# Substitutions in a minibinder against a bacterial endonuclease

Target, a bacterial endonuclease: MKPWYVYILRCADDTLYTGITNDLEMRLRTHAEGRGAKYTRGRLPVELLYREQATSRGEATRREMAIKRLPRQGKLALVGGQGG

Starting binder: SKAEIEEEVEAVLSYAGKVFDKAEKIKDDEEQVKFIVKKISKKLKKTKSPEVRKLVKEAMKEYISSPGDEDPDDENYKRKKLIIKAHKKVLKQ

Predicted complex (target, then binder):
Amino acid sequence: MKPWYVYILRCADDTLYTGITNDLEMRLRTHAEGRGAKYTRGRLPVELLYREQATSRGEATRREMAIKRLPRQGKLALVGGQGG
Amino acid sequence: SKAEIEEEVEAVLSYAGKVFDKAEKIKDDEEQVKFIVKKISKKLKKTKSPEVRKLVKEAMKEYISSPGDEDPDDENYKRKKLIIKAHKKVLKQ
């Protein structure tokens, strides 16, 4: 089974986009090539700021919902916490 | 307390994630939606705190309104549409 990921992109207008996928490299390429979400297609280029692995699609969806509840500073705090 | 409210919100969202995983095993799309609506509506009715219920519903509304992937061949897109349909039905109750 492919792992699921929750990720945050920084868009060209400095807004944040949250998504989930079971193929992060392919999904990032899709966004970068302008074939992703309407939101990111109008705001290229995009930059991967954050990713976390989830054990299932449902867990990834839970995390997506939780992250989307956060204000911008809360989302950026996640980015700061992944450094290493 | 605020911390206790957020813990309970997270617990409800965690439950919802388990419901989504179980629903994925249901072959028929409309039965998947019905299963999700039933389980989440029941969980919200058992949630005693009005503030927790309000915050969970706001999370559902945010999920519905958030930008989505426009690639219809992406399985994640199709699953997200079913979950959004279920959330809309829960919010109407």

All structures and binding outcomes are predictions from modelled interfaces, not measurements.

## The charged contacts and the central helical face

The first variant combined M60L, D71S and K80F, written here as M60->L, D71->S and K80->F, and the predicted consequence for complex formation was a large loss. Binder K80 had formed a salt bridge with target E64, whereas M60 and D71 had only grazed the target. The variant could not be placed reliably, leaving the cause unresolved, and the starting binder remained the parent sequence.

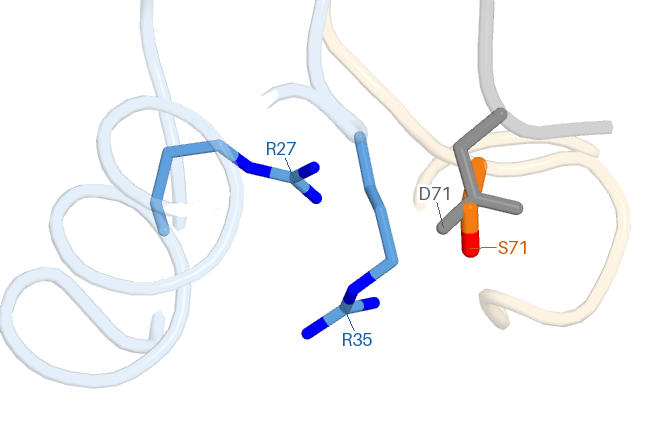
D71->S near target R27 and R35, with the old side chain gray, the new one orange and target residues blue. Here and below, any dashes link polar atoms that lie close in one sampled model; the discussion ignores those that don't recur across predictions.

When E10->R, E24->Q and N76->H were applied, predicted binding weakened sharply. Binder E10 and E24 had paired with target R62 and R57, and N76 had hydrogen-bonded to the backbone of target I20. No dependable pose emerged, but removing two acids and adding a positive charge probably suited this arginine-rich surface poorly.

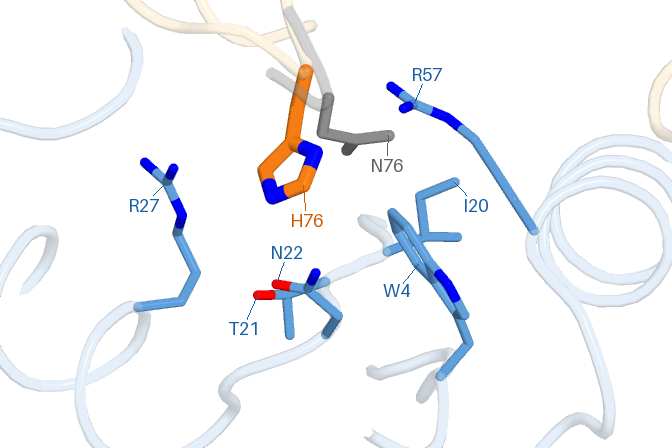
N76->H among target W4, I20 and R57.

Together, E6->F, F20->H and I83->L were computed to be strongly unfavorable. Binder F6 could not keep the salt bridge to target R69, and the more polar H20 only brushed target T61, where F20 had rested against T61 and M65. Position 83 stayed marginal, so the first two substitutions were the likelier causes.

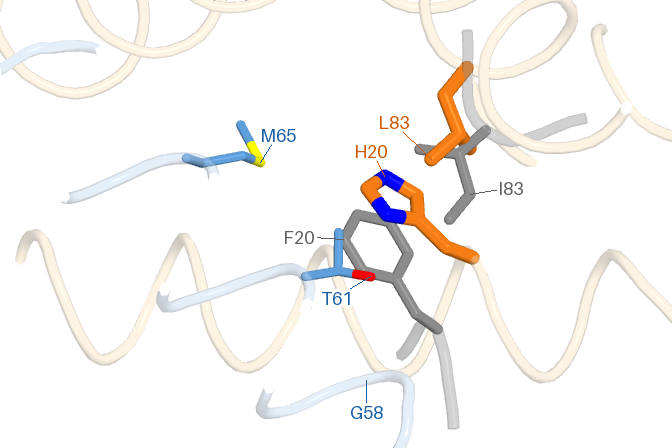
F20->H and I83->L beside target G58, T61 and M65.

The L13->V, M60->L and E70->Q variant showed much poorer predicted binding. The shorter binder V13 lay against target M65 instead of A66, while positions 60 and 70 remained in faint contact. These small shifts did not explain the size of the loss.

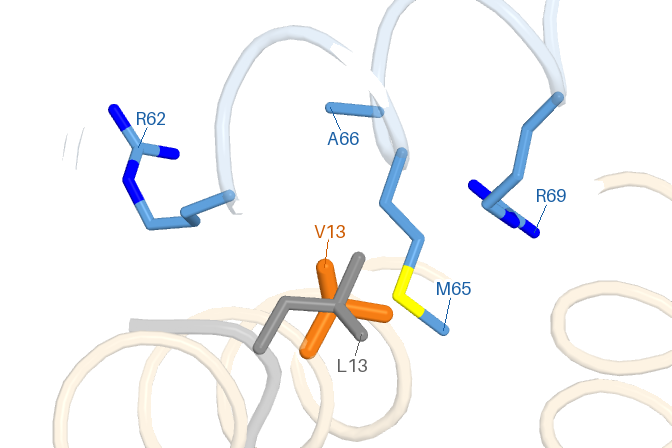
L13->V near target M65 and A66.

With L13->I, P67->F and D71->E, modelled binding fell steeply. Binder I13 shifted to target R62 and E71 gained a salt bridge to target R41, but F67 lost the proline's packing against target Y17 and Y39. Proline both restrains a loop and stacks well on aromatic rings, which several new polar contacts apparently could not replace.

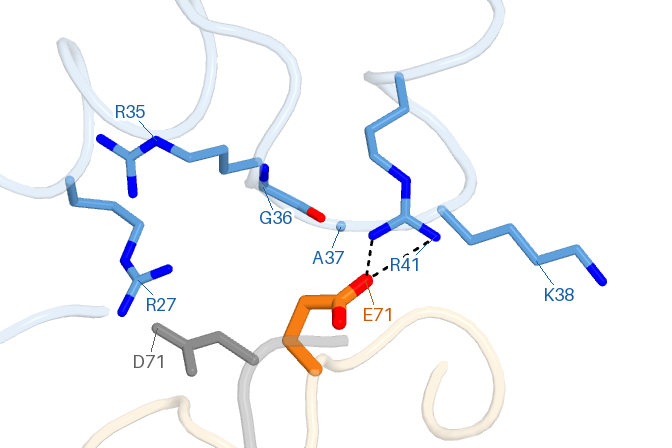
D71->E near target R27, R35 and R41.

For L13->M, M60->F and S66->D, the predicted consequence was a loss. Binder M13 and F60 both packed against target M65, and D66 formed a salt bridge with target K68, formerly the serine's hydrogen-bond partner. The added contacts gave no clear reason for the decline.

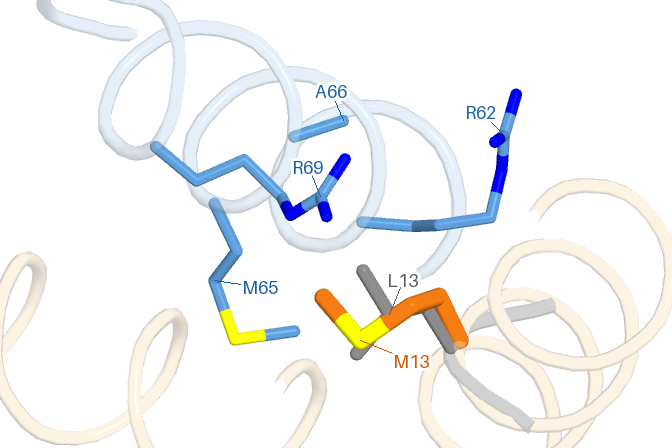
L13->M beside target R62, M65 and A66.

When D21->R, N76->D and K80->E were introduced, predicted binding weakened greatly, and no reliable complex was obtained. Binder D21 had hydrogen-bonded to target S56 and the G58 backbone, a role ill suited to arginine. Binder E80 may also have repelled target E64, the lysine's former partner.

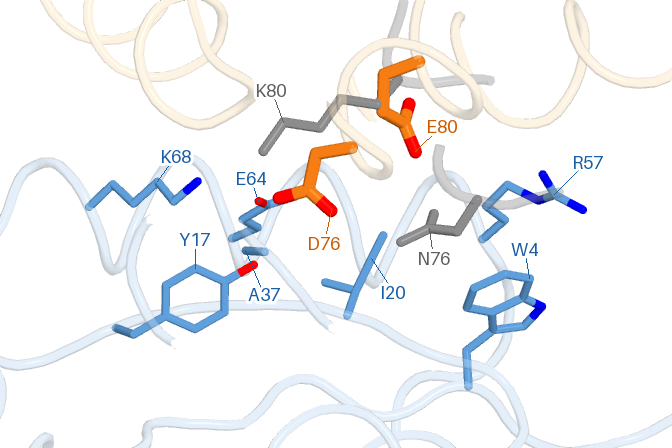
N76->D and K80->E laid onto the parent pose, near target I20, E64 and K68.

## The R69 region of the target and the binder loop

The combination of E6->G, L55->K and I83->N was predicted to be highly unfavorable and gave no trustworthy pose. Glycine removed the acid that had paired with target R69 and may have loosened the binder's first helix. Binder L55 and I83 had made little target contact, so any effect of their polar replacements may have come through the fold.

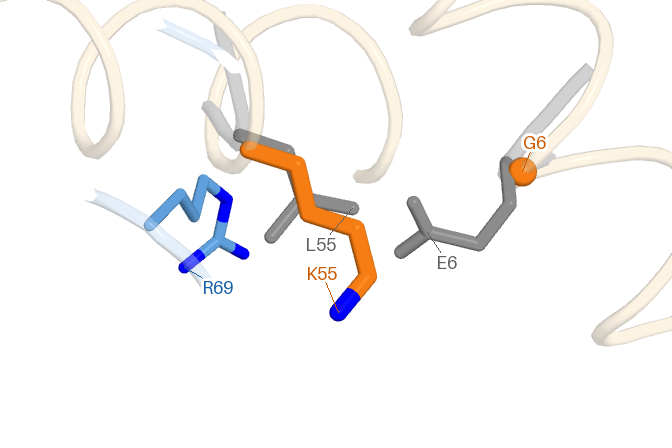
L55->K and E6->G around target R69.

The E10->I, E70->R and D71->L variant showed far poorer computed binding. Binder I10 lost the salt bridge to target R62, R70 lost the glutamate's light contact with target A37 and K38, and L71 stayed peripheral. Removing three acids plausibly reduced attraction to this basic surface.

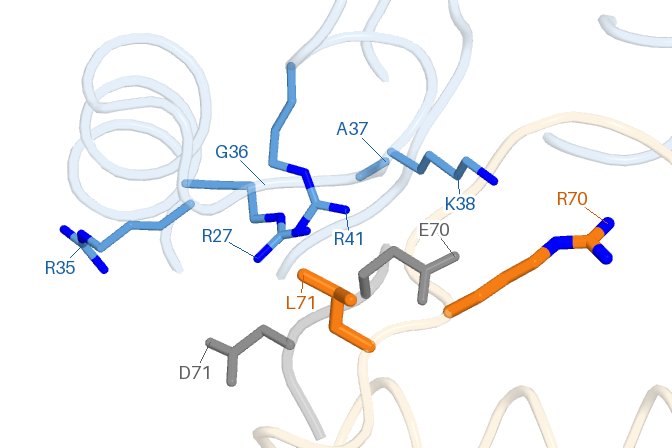
D71->L and E70->R near target R35, G36, A37 and K38.

With E7->A, S14->A and E62->I, predicted binding went up. Binder E62 had lain against target K68, whereas I62 covered both K68 and R69, whose long aliphatic stems can accommodate a hydrophobic partner. The alanines added no contacts but may have stabilized their helix. The contributions were not separated, and all three substitutions entered the parent sequence.

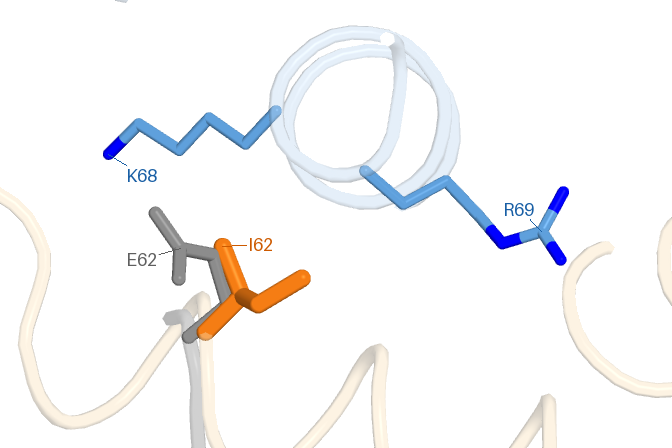
E62->I beside target K68 and R69.

The predicted consequence of D21->E, L55->D and P67->K was a large loss. The longer binder E21 kept the hydrogen bond to target S56 but missed the G58 backbone, and K67 lost the packing against target Y17 and Y39. Binder D55, like the leucine, only skimmed target R69, which pointed toward the other two substitutions.

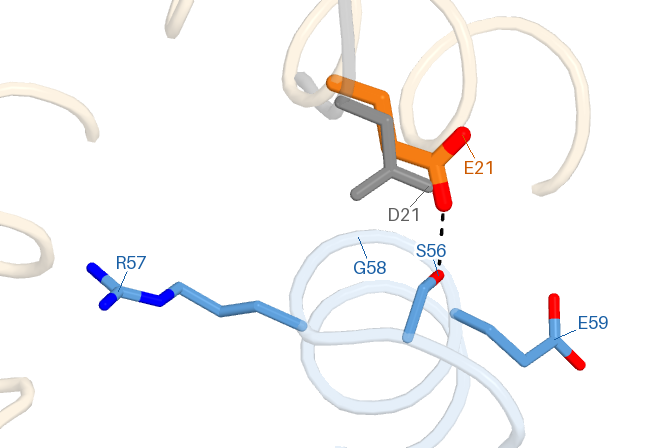
D21->E near target S56 and G58.

When P50->K, A59->H and R79->T were applied, modelled binding weakened markedly. Binder H59 pressed against target M65 and R69, while the contacts of binder E6 with R69 and binder F20 with M65 disappeared, suggesting crowding. Binder T79 still lay against target R57, without the like-charge pairing, and position 50 remained outside the interface.

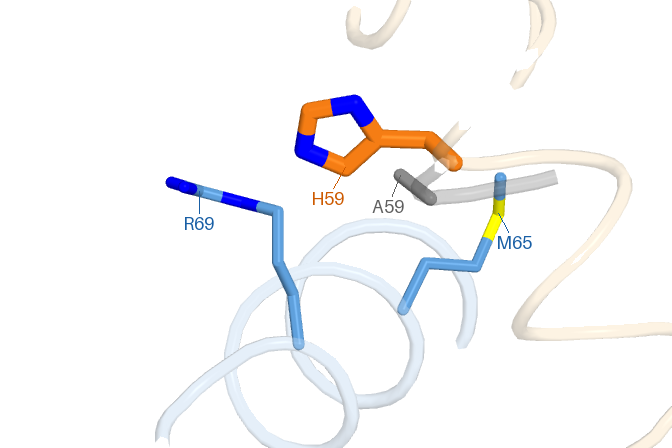
A59->H beside target M65 and R69.

Together, D21->S, D69->E and D71->A were computed to be very unfavorable. Binder S21 kept both hydrogen bonds, and A71 settled against target G36. Binder E69 reached target Y7, Y17 and R27, where D69 had lacked a stable partner in this parent. The contacts did not account for the loss.

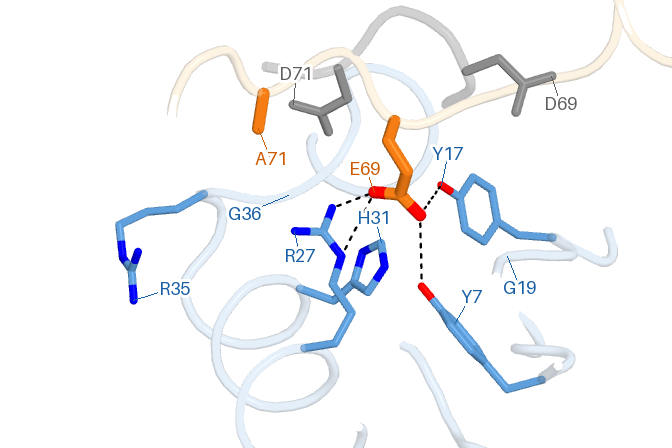
D69->E and D71->A near target Y7, Y17, R27 and G36, with the parent binder laid onto the new pose.

## The target helix around M65

The E10->L, E24->Q and Y63->S variant showed poorer predicted binding. The salt bridges to target R62 and R57 were gone, and the small binder S63 no longer reached target E64 and M65, which the tyrosine ring had covered. Each change could have contributed.

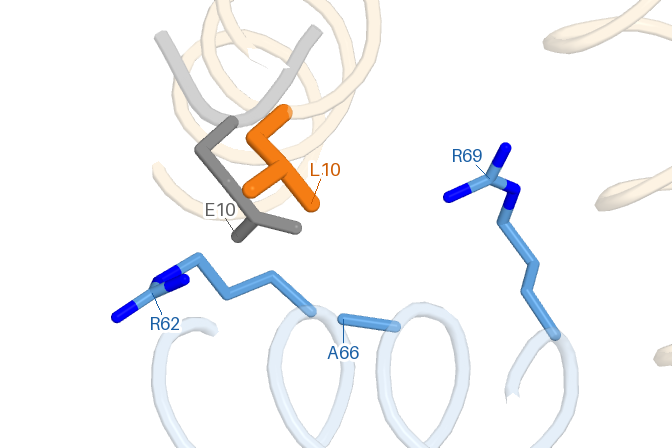
E10->L near target R62, A66 and R69.

With E6->R, V9->G and Y63->F, expected binding dropped sharply, and the complex could not be modelled with confidence. Binder R6 put a positive charge where E6 had paired with target R69, and G9 may have destabilized the helix. The effect of removing the tyrosine hydroxyl could not be distinguished.

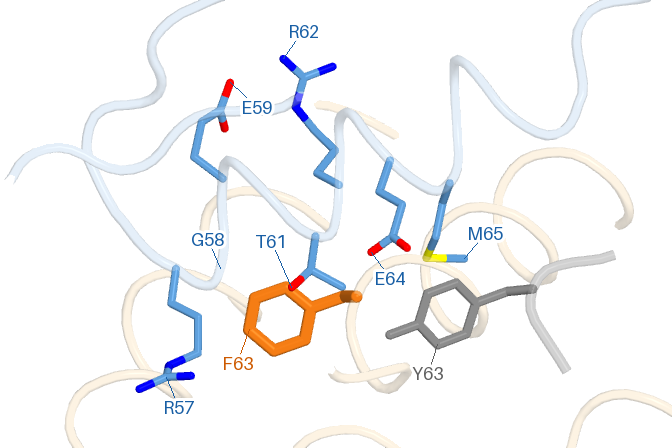
Y63->F laid onto the parent pose, near target T61, E64 and M65.

For L55->D, D69->P and H87->M, the predicted consequence was a gain, and all three were carried into the parent sequence. Binder M87 replaced histidine against target M65, perhaps a better hydrophobic match. Binder P69 made light new contacts with target Y17, G36 and A37 and may have stiffened the loop, while D55 stayed marginal. Elsewhere, binder R79 gained a hydrogen bond to target T61, although L13 and F20 lost some packing and K80 its salt bridge.

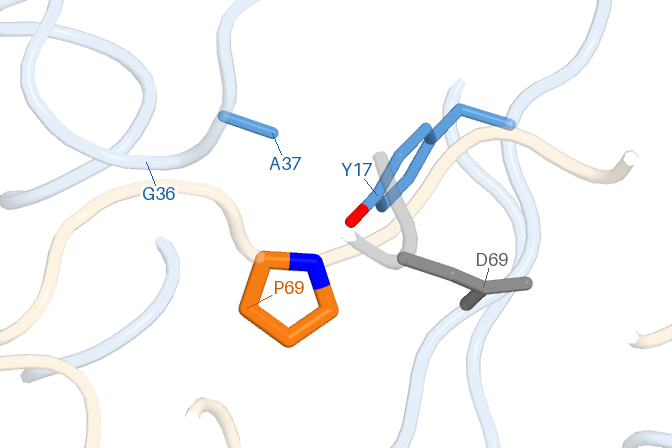
D69->P near target Y17, G36 and A37, with the parent binder laid onto the new pose.

When A59->R, I62->E and K78->D were applied, predicted binding weakened greatly. Binder R59 brought a like charge beside target R69, which paired with binder E62 but lost its bridge to binder E6. Position 62 also stopped packing against target K68, while position 78 remained out of contact. As with histidine, a bulky residue at position 59 appeared to disturb this region.

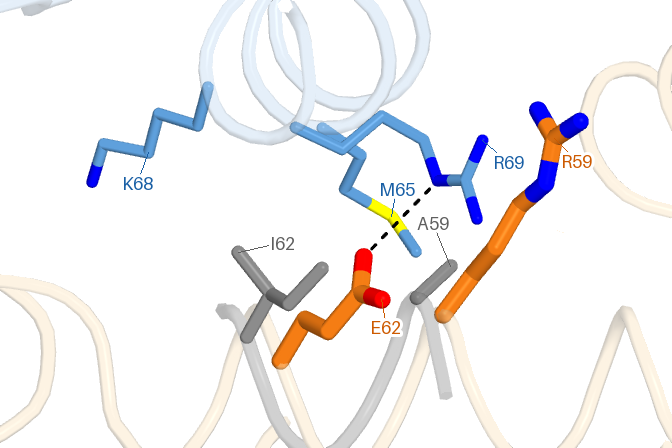
A59->R and I62->E near target M65, K68 and R69.

## The complete interface

The best design carried E7->A, S14->A, L55->D, E62->I, D69->P and H87->M, and was predicted to bind far better than the starting binder.

Final binder: SKAEIEAEVEAVLAYAGKVFDKAEKIKDDEEQVKFIVKKISKKLKKTKSPEVRKDVKEAMKIYISSPGPEDPDDENYKRKKLIIKAMKKVLKQ

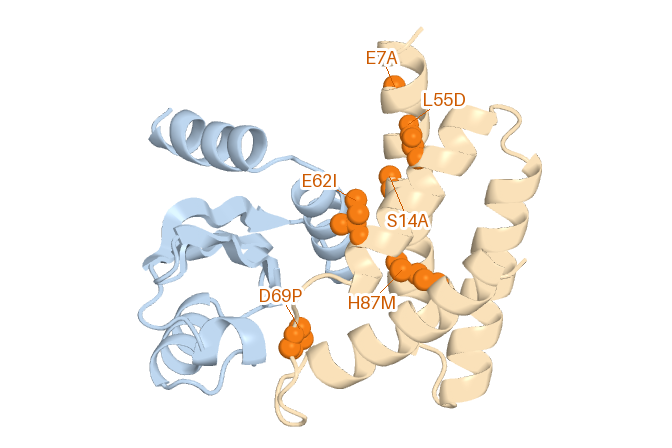
The final complex, with the target pale blue, the binder pale orange and side chains that differ from the start as orange spheres.

Because substitutions were always combined, preferences at single positions remained inferences. The predictions favored acids at binder positions 6, 10 and 24, facing target R69, R62 and R57, and aspartate at 21 for target S56 and G58. They favored hydrophobic or aromatic side chains at binder 20, 62, 63 and 87, along the target helix from T61 to R69, with a small alanine at 59. Binder P67 against target Y17 and Y39 and a second proline at 69 suited the loop. Hydrogen bonds from binder S66, N76 and R79 to target K68, I20 and T61, respectively, supported the interface.

The predictions disfavored variants that neutralized or reversed the arginine-facing acids, enlarged binder position 59, replaced P67 or placed glycine in the first helix. Additional contacts alone did not ensure better predicted binding.